Interviewer: The target is the opioid growth factor receptor (OGFr) conserved domain-containing protein from Alphaproteobacteria: MLRRAKPLANFADAEGRYSRNMLRYLLMFDRHIATGRFVRHDAFEAFPGRHNLRLHRILFALPGEEWRIDAMIELLRSKVWTAAEERREGELLGYEGWMNDWWIARRYPTGA

The starting minibinder is: SREFFIRILIRLQLDELADMDIEEYKEERGDDSPLTPEELKEIIREMLKEHIEDLEERIKNDPEVAEAMPSGRSFSVDALKEALKELDA

The predicted pose of the binder on its target:
């Protein structure tokens, strides 16, 4: 195990046009649903300007961590994406402080 | 080191998928002992290759979807290939 159990996983693909890797990993996660290790939530969003295509979001959360699902959906709809949103995303996904610090420093370098 | 592999996975948001692939690998190996660094490296290498192939296939066969998908931590063929190069350095 690379780290502690992840409290939230977030997947997205176009409804009805799922990639091969997406389908494989969803099958693996669904087995953990069957054993009670995850709770699954599905949500659909319109693509801007494409009324015949929907984004299918699939979120898996540990029991007791379901609040992270709505929080993530709300965050991903933010009109602004800065280091603050990036840190919040990592926190919701269960990344440790050093993981977020490292990534934010890399993605949002200062002084350059 | 373990931190090196974690950093690659976090950069691409592949960390939880790696946990699934590790679990599958241990089942195939038939024992639950910790992975060696070489085993972990090979798992990550295969993940990166499969994601590159998957993304290239998507771009070729369904470019409308490829263009419309929102970006996360930026799956791109270039980013995945750079990570693969770093893994082998």
């Amino acid at each position: 195990m690379l780290r502690r159990a992840k409290p939230l996983a977030n997947f997205a693909d176009a409804e009805g046009r799922y990639s091969r890797n997406m389908l494989r990993y969803l099958l693996m996660f669904d087995r953990h649903i069957a054993t009670g290790r995850f709770v699954r939530h599905d949500a659909f969003e319109a693509f801007p300007g494409r009324h015949n295509l929907r984004l299918h979001r699939i979120l898996f959360a540990l029991p007791g961590e379901e609040w992270r699902i709505d929080a993530m959906i709300e965050l991903l709809r933010s009109k602004v994406w800065t280091a603050a949103e990036e840190r919040r995303e990592g926190e919701l996904l269960g990344y440790e402080g050093w993981m977020n610090d490292w990534w934010i420093a890399r993605r949002y370098p200062t002084g350059a | 080191s373990r931190e090196f592999f974690i950093r690659i996975l976090i950069r691409l948001q592949l960390d939880e998928l790696a946990d699934m692939d590790i679990e599958e690998y241990k089942e195939e190996r038939g024992d639950d002992s910790p992975l060696t660094p070489e085993e972990l490296k090979e798992i990550i290498r295969e993940m990166l290759k499969e994601h590159i192939e998957d993304l290239e296939e998507r771009i070729k066969n369904d470019p409308e979807v490829a263009e419309a998908m929102p970006s996360g931590r930026s799956f791109s063929v270039d980013a995945l290939k750079e990570a693969l190069k770093e893994l082998d350095a």

Designer: Every structure and outcome here is computationally predicted rather than measured.

Interviewer: The first trial changes the binder's arginine 2 to isoleucine, aspartate 19 to leucine, aspartate 21 to asparagine and arginine 73 to lysine. Arg2 contacts target Leu2, which Asp19 grazes; Asp21 and Arg73 form salt bridges with target Arg24 and Glu86. Does the variant outperform the starting template?

Designer: No, it is predicted to underperform badly. The pose shifts, Ile2 loses contact and both salt bridges disappear, with Lys73 moving onto target Trp81. The losses may add up.

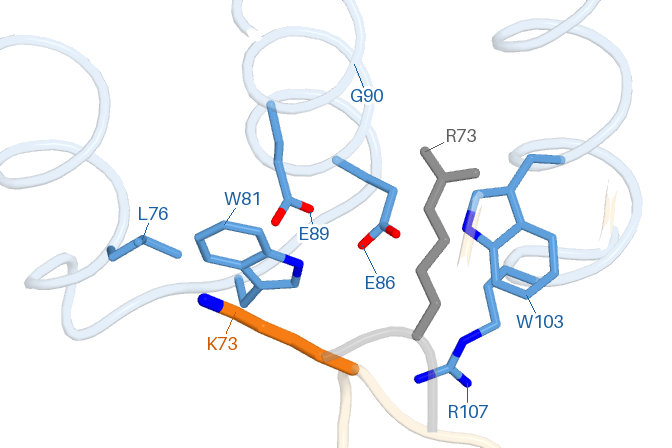
Arginine 73 to lysine near target Trp81, Glu86 and Trp103, with the old side chain gray, the new orange and target residues blue. The close-ups each come from a single predicted structure, whose polar contacts are dashed; the description keeps to bonds found in a majority of the models.

Interviewer: Next come arginine 2 to isoleucine and, in helix 2, alanine 18 to methionine, aspartate 19 to glutamine and lysine 26 to arginine. Of these, only Arg2 grips the target. Affinity-enhancing, affinity-reducing or neutral?

Designer: Strongly affinity-reducing, as modelled. No new side chain makes steady contact, and the pose shifts again. Losing Arg2's hydrogen bond to the target backbone is a shared suspect, though never isolated.

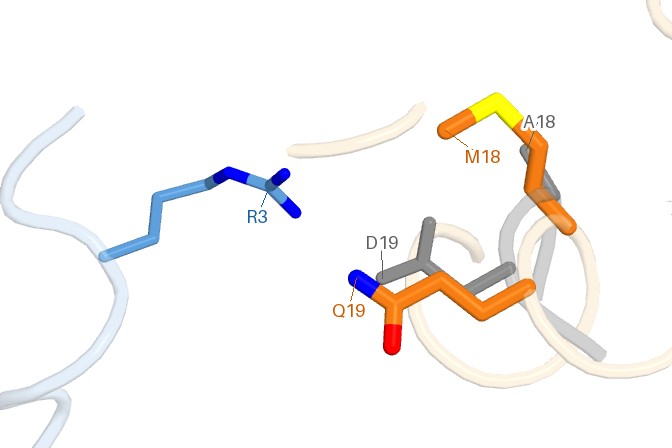
Aspartate 19 to glutamine and alanine 18 to methionine near target Arg3, with the old binder overlaid on the new pose.

Interviewer: Take methionine 20 to leucine and aspartate 54 to glutamine. Met20 lies against target Tyr25, Met28, Phe29 and His32; Asp54, in helix 3, hydrogen-bonds to target Ser19, Arg20 and Asn21. Is binding strength sacrificed?

Designer: No, predicted strength is preserved, and the template stays. Leu20 keeps all but His32, while Gln54 gives up Ser19 but still bonds to Arg20 and Asn21. Each seems to do much the same job.

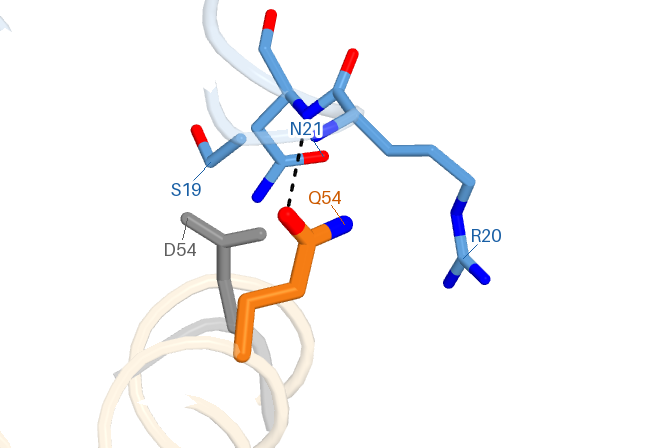
Aspartate 54 to glutamine beside target Ser19, Arg20 and Asn21.

Interviewer: What about arginine 58 to glycine and glutamate 64 to lysine? These pair with target Asp13 and Arg50, respectively. Is that an improvement?

Designer: No, a predicted step backward. Both salt bridges vanish. Glycine may also loosen helix 3, and Arg50 probably repels the lysine.

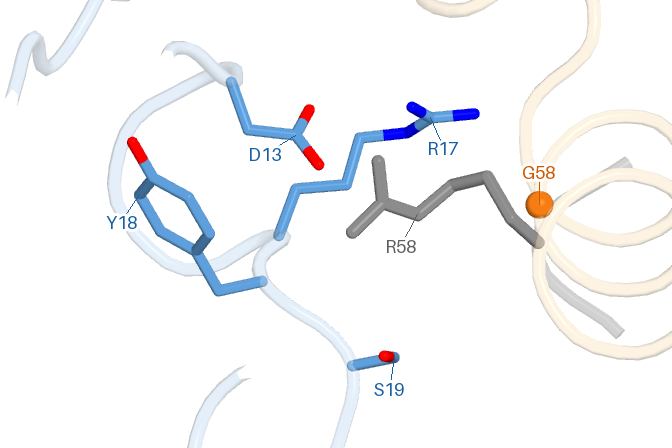
Arginine 58 to glycine near target Asp13 and Arg17.

Interviewer: Now arginine 7 to valine and glutamate 16 to tryptophan. Arg7, in helix 1, rests on target Trp102, and Glu16 pairs with target Lys6. How does affinity compare?

Designer: It falls far short of the template in the prediction. Both new residues find hydrophobic partners, but the pose shifts and binder Arg11 leaves Trp102. The bulky tryptophan may push the binder out of position.

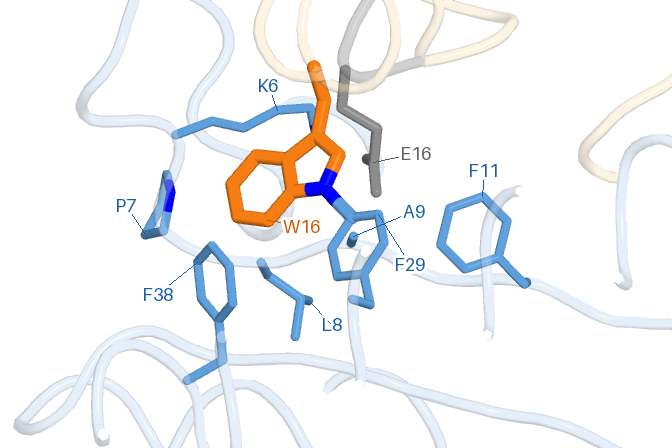
Glutamate 16 to tryptophan among target Lys6, Ala9, Phe29 and Phe38.

Interviewer: Consider isoleucine 6 to tryptophan and glutamate 24 to alanine. Ile6 touches target Trp98, and Glu24 pairs with target Arg24. Are they likely to hurt?

Designer: No, the modelled interaction stays about the same, and the template stands. Both contacts go, but binder Glu27 gains a salt bridge with target Arg31, which may compensate.

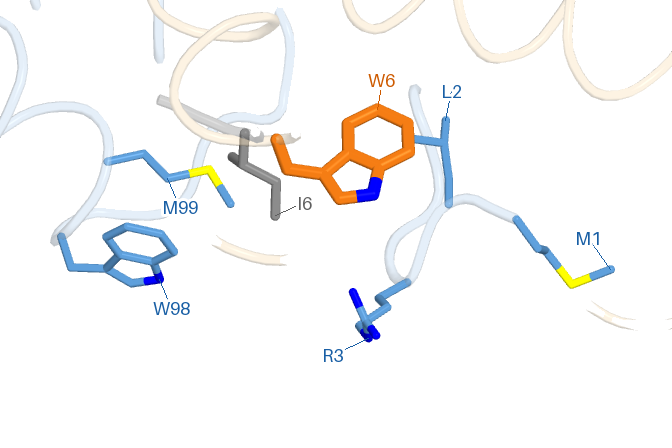
Isoleucine 6 to tryptophan near target Arg3 and Trp98.

Interviewer: Next are aspartate 19 to glutamate and histidine 51 to phenylalanine. Asp19 grazes target Met1 and Leu2; His51, in helix 3, leans on target Tyr25. Does this outperform the template?

Designer: Yes, it is predicted to, and it becomes the template. The longer Glu19 settles against Leu2, and Phe51 covers target Asn21 as well as Tyr25. Closer packing could explain the gain, through either mutation.

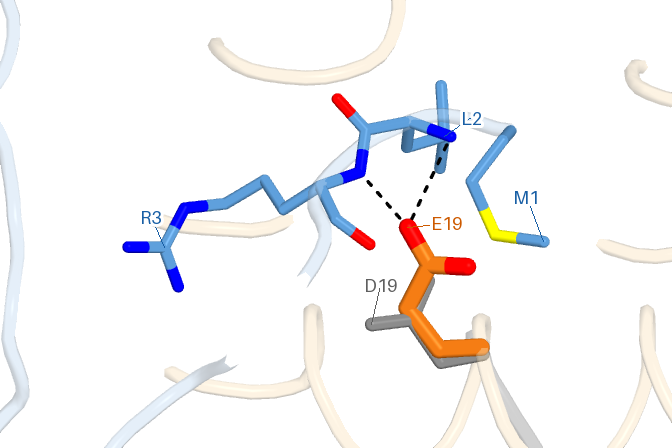
Aspartate 19 to glutamate beside target Met1, Leu2 and Arg3.

Interviewer: Then isoleucine 6 to methionine, arginine 11 to methionine, aspartate 15 to alanine and glutamate 24 to aspartate. Ile6 and Arg11 contact the target's tryptophan-rich helix, Asp15 bonds to target Lys6 and Tyr95, and Glu24 to target Arg24. How would you classify it?

Designer: As sharply affinity-reducing in the model. Met11 packs broadly and Asp24 switches to target Arg31, but Met6 and Ala15 lose contact. Asp15 linked two target segments, so its removal may be costly.

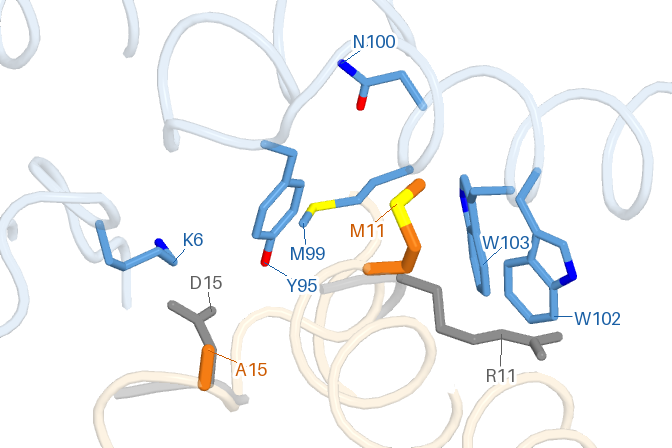
Arginine 11 to methionine and aspartate 15 to alanine near target Lys6, Tyr95 and Trp102, with the old binder overlaid on the new pose.

Interviewer: Now glutamate 16 to glutamine, leucine 17 to proline, aspartate 21 to leucine and glutamate 50 to serine. Glu16 touches target Lys6 and Phe29, Leu17 and Asp21 meet target Tyr25, Asp21 also pairs with target Arg24, and Glu50 skims target Asn21. Does this sacrifice strength?

Designer: No, predicted strength improves, and all four enter the template. Gln16 adds target Ala9, Pro17 and Leu21 lie against Tyr25, and Ser50 hydrogen-bonds to Asn21. A nonpolar cover for the ring may outweigh the lost salt bridge, and proline is often tolerated near a helix's start.

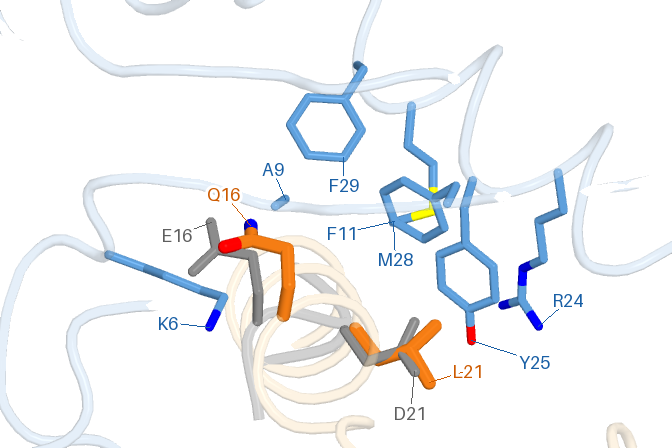
Glutamate 16 to glutamine and aspartate 21 to leucine around target Lys6, Tyr25 and Phe29.

Interviewer: Take proline 17 to glutamate, aspartate 54 to tryptophan, glutamate 64 to tryptophan and arginine 73 to glutamine. Pro17 touches target Tyr25; the others pair with target Arg20, Arg50 and Glu86, respectively. An improvement?

Designer: No, a large predicted step backward. No reliable pose emerges, so the new contacts are unknown. Removing three salt-bridging residues while adding two bulky rings is a plausible cause.

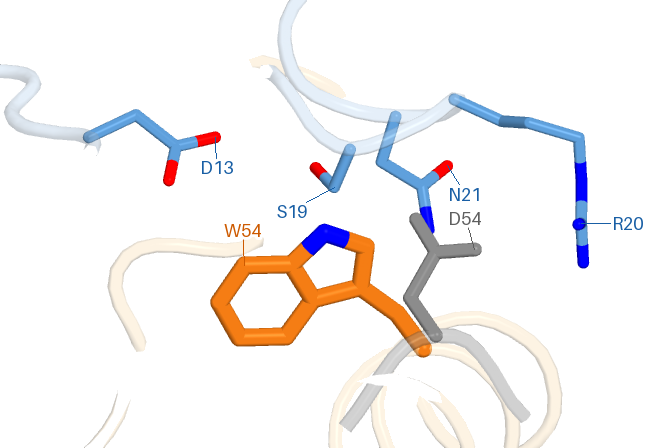
Aspartate 54 to tryptophan near target Arg20 and Asn21, with the variant overlaid on the earlier pose.

Interviewer: Next, glutamine 16 to leucine, proline 17 to tyrosine, glutamate 27 to tryptophan and phenylalanine 51 to isoleucine. Gln16 touches target Lys6, Ala9 and Phe29, Glu27 pairs with target Arg31, and Pro17 and Phe51 meet target Tyr25. How does it compare?

Designer: Its computed affinity falls well short. Leu16 and Tyr17 reach Tyr25, but binder Ile51 and Leu21 lose it, and Trp27 has no steady partner. The large tyrosine may displace its neighbors.

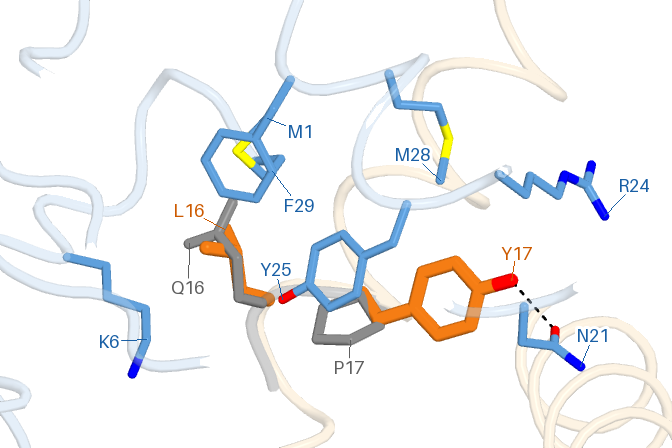
Glutamine 16 to leucine and proline 17 to tyrosine around target Asn21, Tyr25 and Phe29.

Interviewer: What of arginine 7 to glutamate, aspartate 62 to tyrosine, glutamate 64 to leucine and alanine 68 to glutamate? In order, they contact target Trp102, Arg17, Arg50 and Phe47. Is that likely to hurt?

Designer: Yes, severely, according to the prediction, though the pose is too uncertain to read. Two target arginines lose their acidic partners, and a charge beside Phe47 may fit poorly.

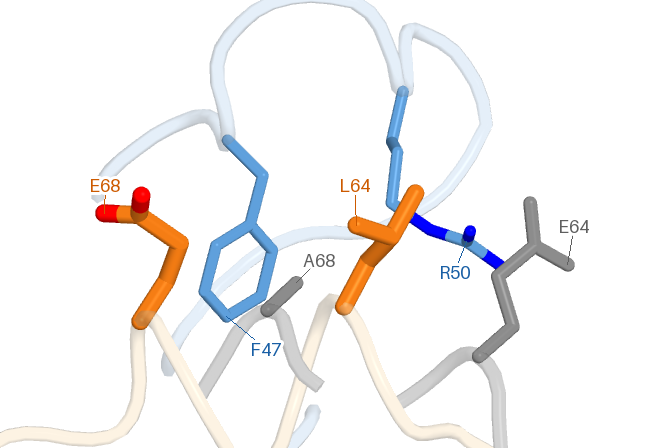
Alanine 68 to glutamate and glutamate 64 to leucine near target Phe47 and Arg50.

Interviewer: Now isoleucine 10 to phenylalanine, glutamate 19 to arginine, methionine 47 to alanine and glutamate 82 to arginine. Ile10 nestles among target Tyr95, Met99 and Trp102, Glu19 touches target Leu2, and the others make glancing contact. Does it outperform the template?

Designer: No, it underperforms greatly in the model. Phe10 leaves Trp102 for target Met1 and Leu2, and Arg19 moves against the like-charged target Lys6. The ring may be too large for isoleucine's niche.

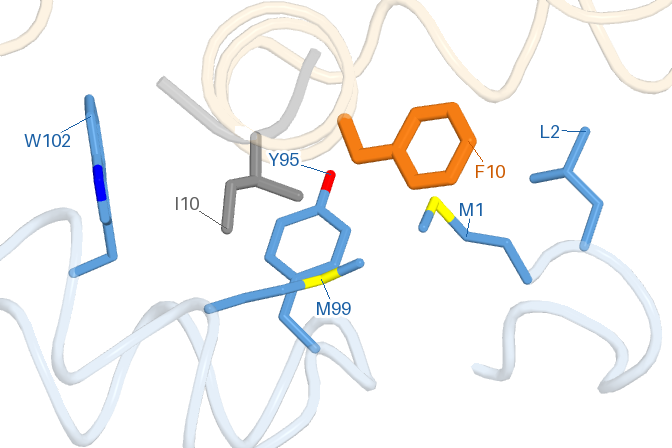
Isoleucine 10 to phenylalanine among target Leu2, Tyr95, Met99 and Trp102.

Interviewer: Consider aspartate 15 to methionine with methionine 20 to leucine. Asp15 bonds to target Lys6 and Tyr95; Met20 now touches target Met28 and Phe29. Enhancing, reducing or neutral?

Designer: Predicted affinity is heavily reduced. Leu20 adds target Tyr25, but Met15 merely rests on Tyr95, unable to make aspartate's polar bonds. Since Leu20 was tolerated earlier, Met15 is the likelier cause.

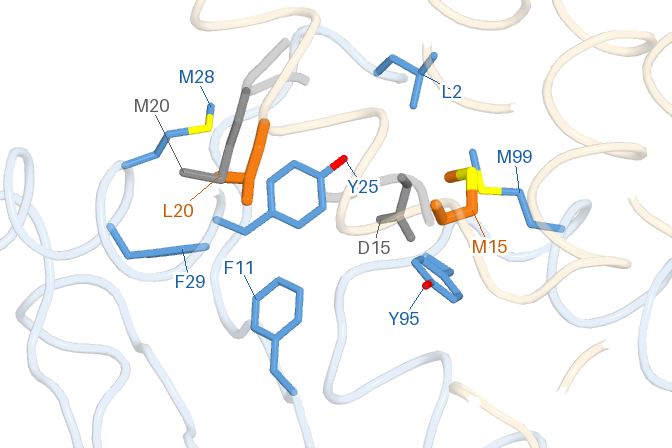
Methionine 20 to leucine and aspartate 15 to methionine near target Tyr25, Phe29 and Tyr95.

Interviewer: Then methionine 20 to leucine with phenylalanine 51 to histidine, the starting residue. Met20 touches target Met28 and Phe29, and Phe51 target Asn21 and Tyr25. Is strength sacrificed?

Designer: No, computed strength improves, making this the template. Leu20 again reaches Tyr25, while His51 keeps the ring packing and adds a hydrogen bond to that tyrosine. Together they seem to suit a residue that is both aromatic and polar.

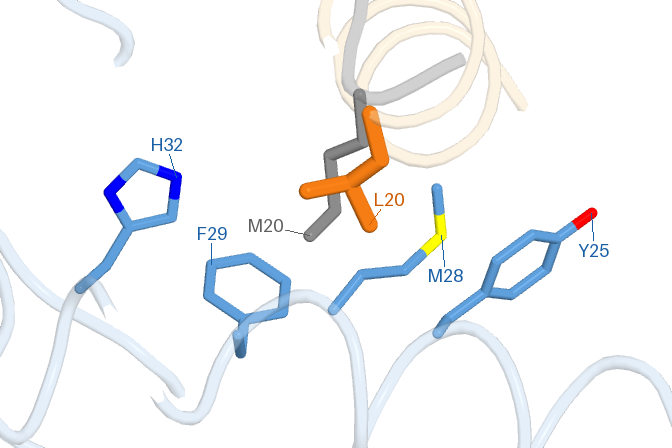
Methionine 20 to leucine against target Tyr25, Met28 and Phe29.

Interviewer: Next are isoleucine 10 to lysine, proline 17 to tryptophan, glutamate 19 to arginine and proline 70 to glutamate. Ile10 fills its niche by target Trp102, Pro17 touches target Phe11 and Tyr25, Glu19 brushes target Leu2, and Pro70, in a loop, rests on target Leu55. Is it an improvement?

Designer: No, a major predicted step backward. Trp17 and Arg19 gain contacts, but Lys10 loses Trp102 and Glu70 loses Leu55. Charges probably suit neither hydrophobic spot.

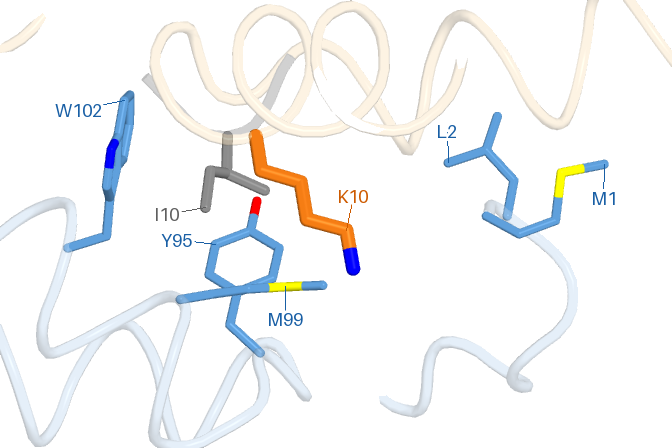
Isoleucine 10 to lysine near target Tyr95, Met99 and Trp102.

Interviewer: Take isoleucine 10 to leucine and aspartate 15 to methionine. Ile10 contacts target Tyr95, Met99 and Trp102, and Asp15 links target Lys6 and Tyr95. How does affinity compare?

Designer: It falls short in the prediction. Leu10 keeps all three partners, whereas Met15 lacks the salt bridge and hydrogen bond. That again points toward Asp15.

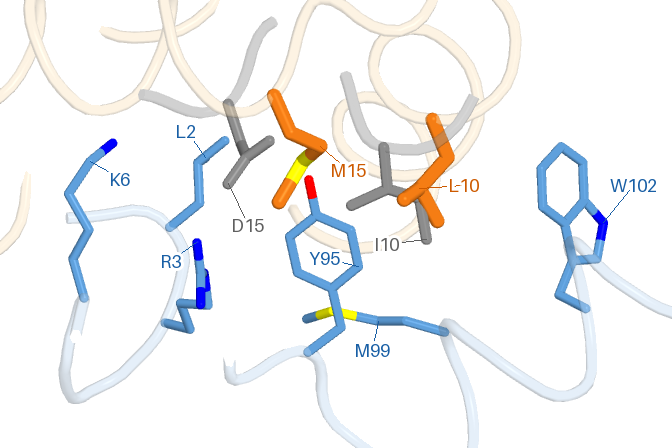
Aspartate 15 to methionine and isoleucine 10 to leucine near target Lys6, Tyr95 and Trp102.

Interviewer: Now methionine 47 to glutamine and glycine 72 to tyrosine. Met47, in helix 3, skims target Tyr25, and the loop residue Gly72 has no steady contact. Is this likely to hurt?

Designer: Yes, it is expected to hurt considerably. Gln47 hydrogen-bonds to Tyr25, binder Leu20 loses that ring, and Tyr72 finds no partner. The contacts don't explain so large a drop; perhaps the loop needs glycine's flexibility.

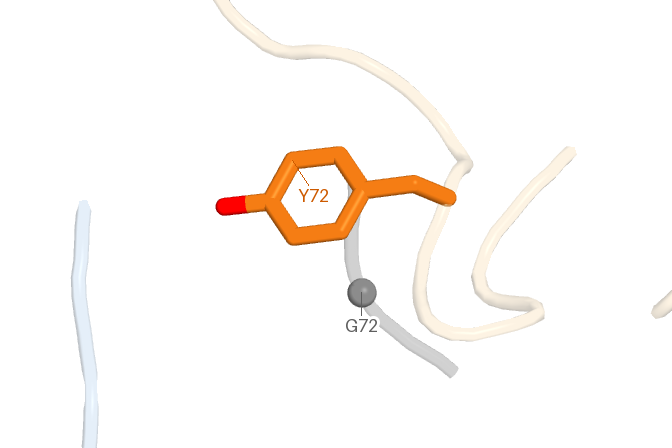
Glycine 72 to tyrosine, with the old binder overlaid on the new pose and no target residue close enough to draw.

Interviewer: Which design is best overall?

Designer: The current template, predicted to bind far better than the start, with a confidently modelled interface. It carries Gln16, Pro17, Glu19, Leu20, Leu21 and Ser50, with His51 restored: SREFFIRILIRLQLDQPAELLIEEYKEERGDDSPLTPEELKEIIREMLKSHIEDLEERIKNDPEVAEAMPSGRSFSVDALKEALKELDA

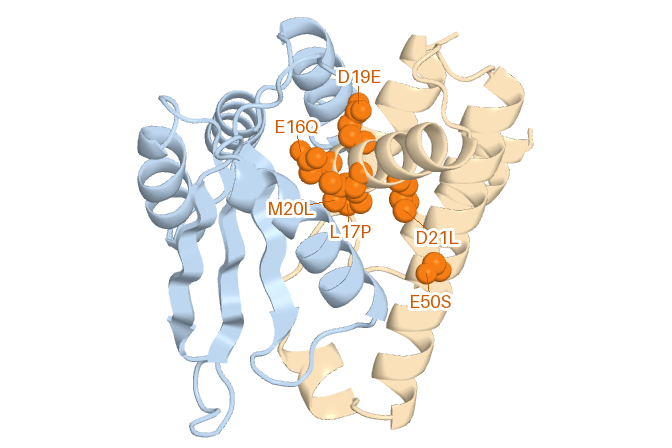
The final complex, with the target pale blue, the binder pale orange and side chains that differ from the start as orange spheres.

Interviewer: What does this target want from a binder?

Designer: The predictions favor compact nonpolar residues at binder positions 17, 20 and 21 around target Tyr25, with His51 bonding to it and Ser50 to target Asn21. Binder position 10 appears to need a branched aliphatic side chain against target Tyr95, Met99 and Trp102, and position 15 an aspartate linking target Lys6 and Tyr95.

Around these, they favor keeping complementary charges: binder Asp54, Asp62 and Glu64 toward target Arg20, Arg17 and Arg50, and binder Arg58 and Arg73 toward target Asp13 and Glu86. They disfavor large rings at binder positions 10, 16 and 17, charges on hydrophobic patches, and removing several salt bridges at once. Every trial combines mutations, so these individual preferences remain inferences.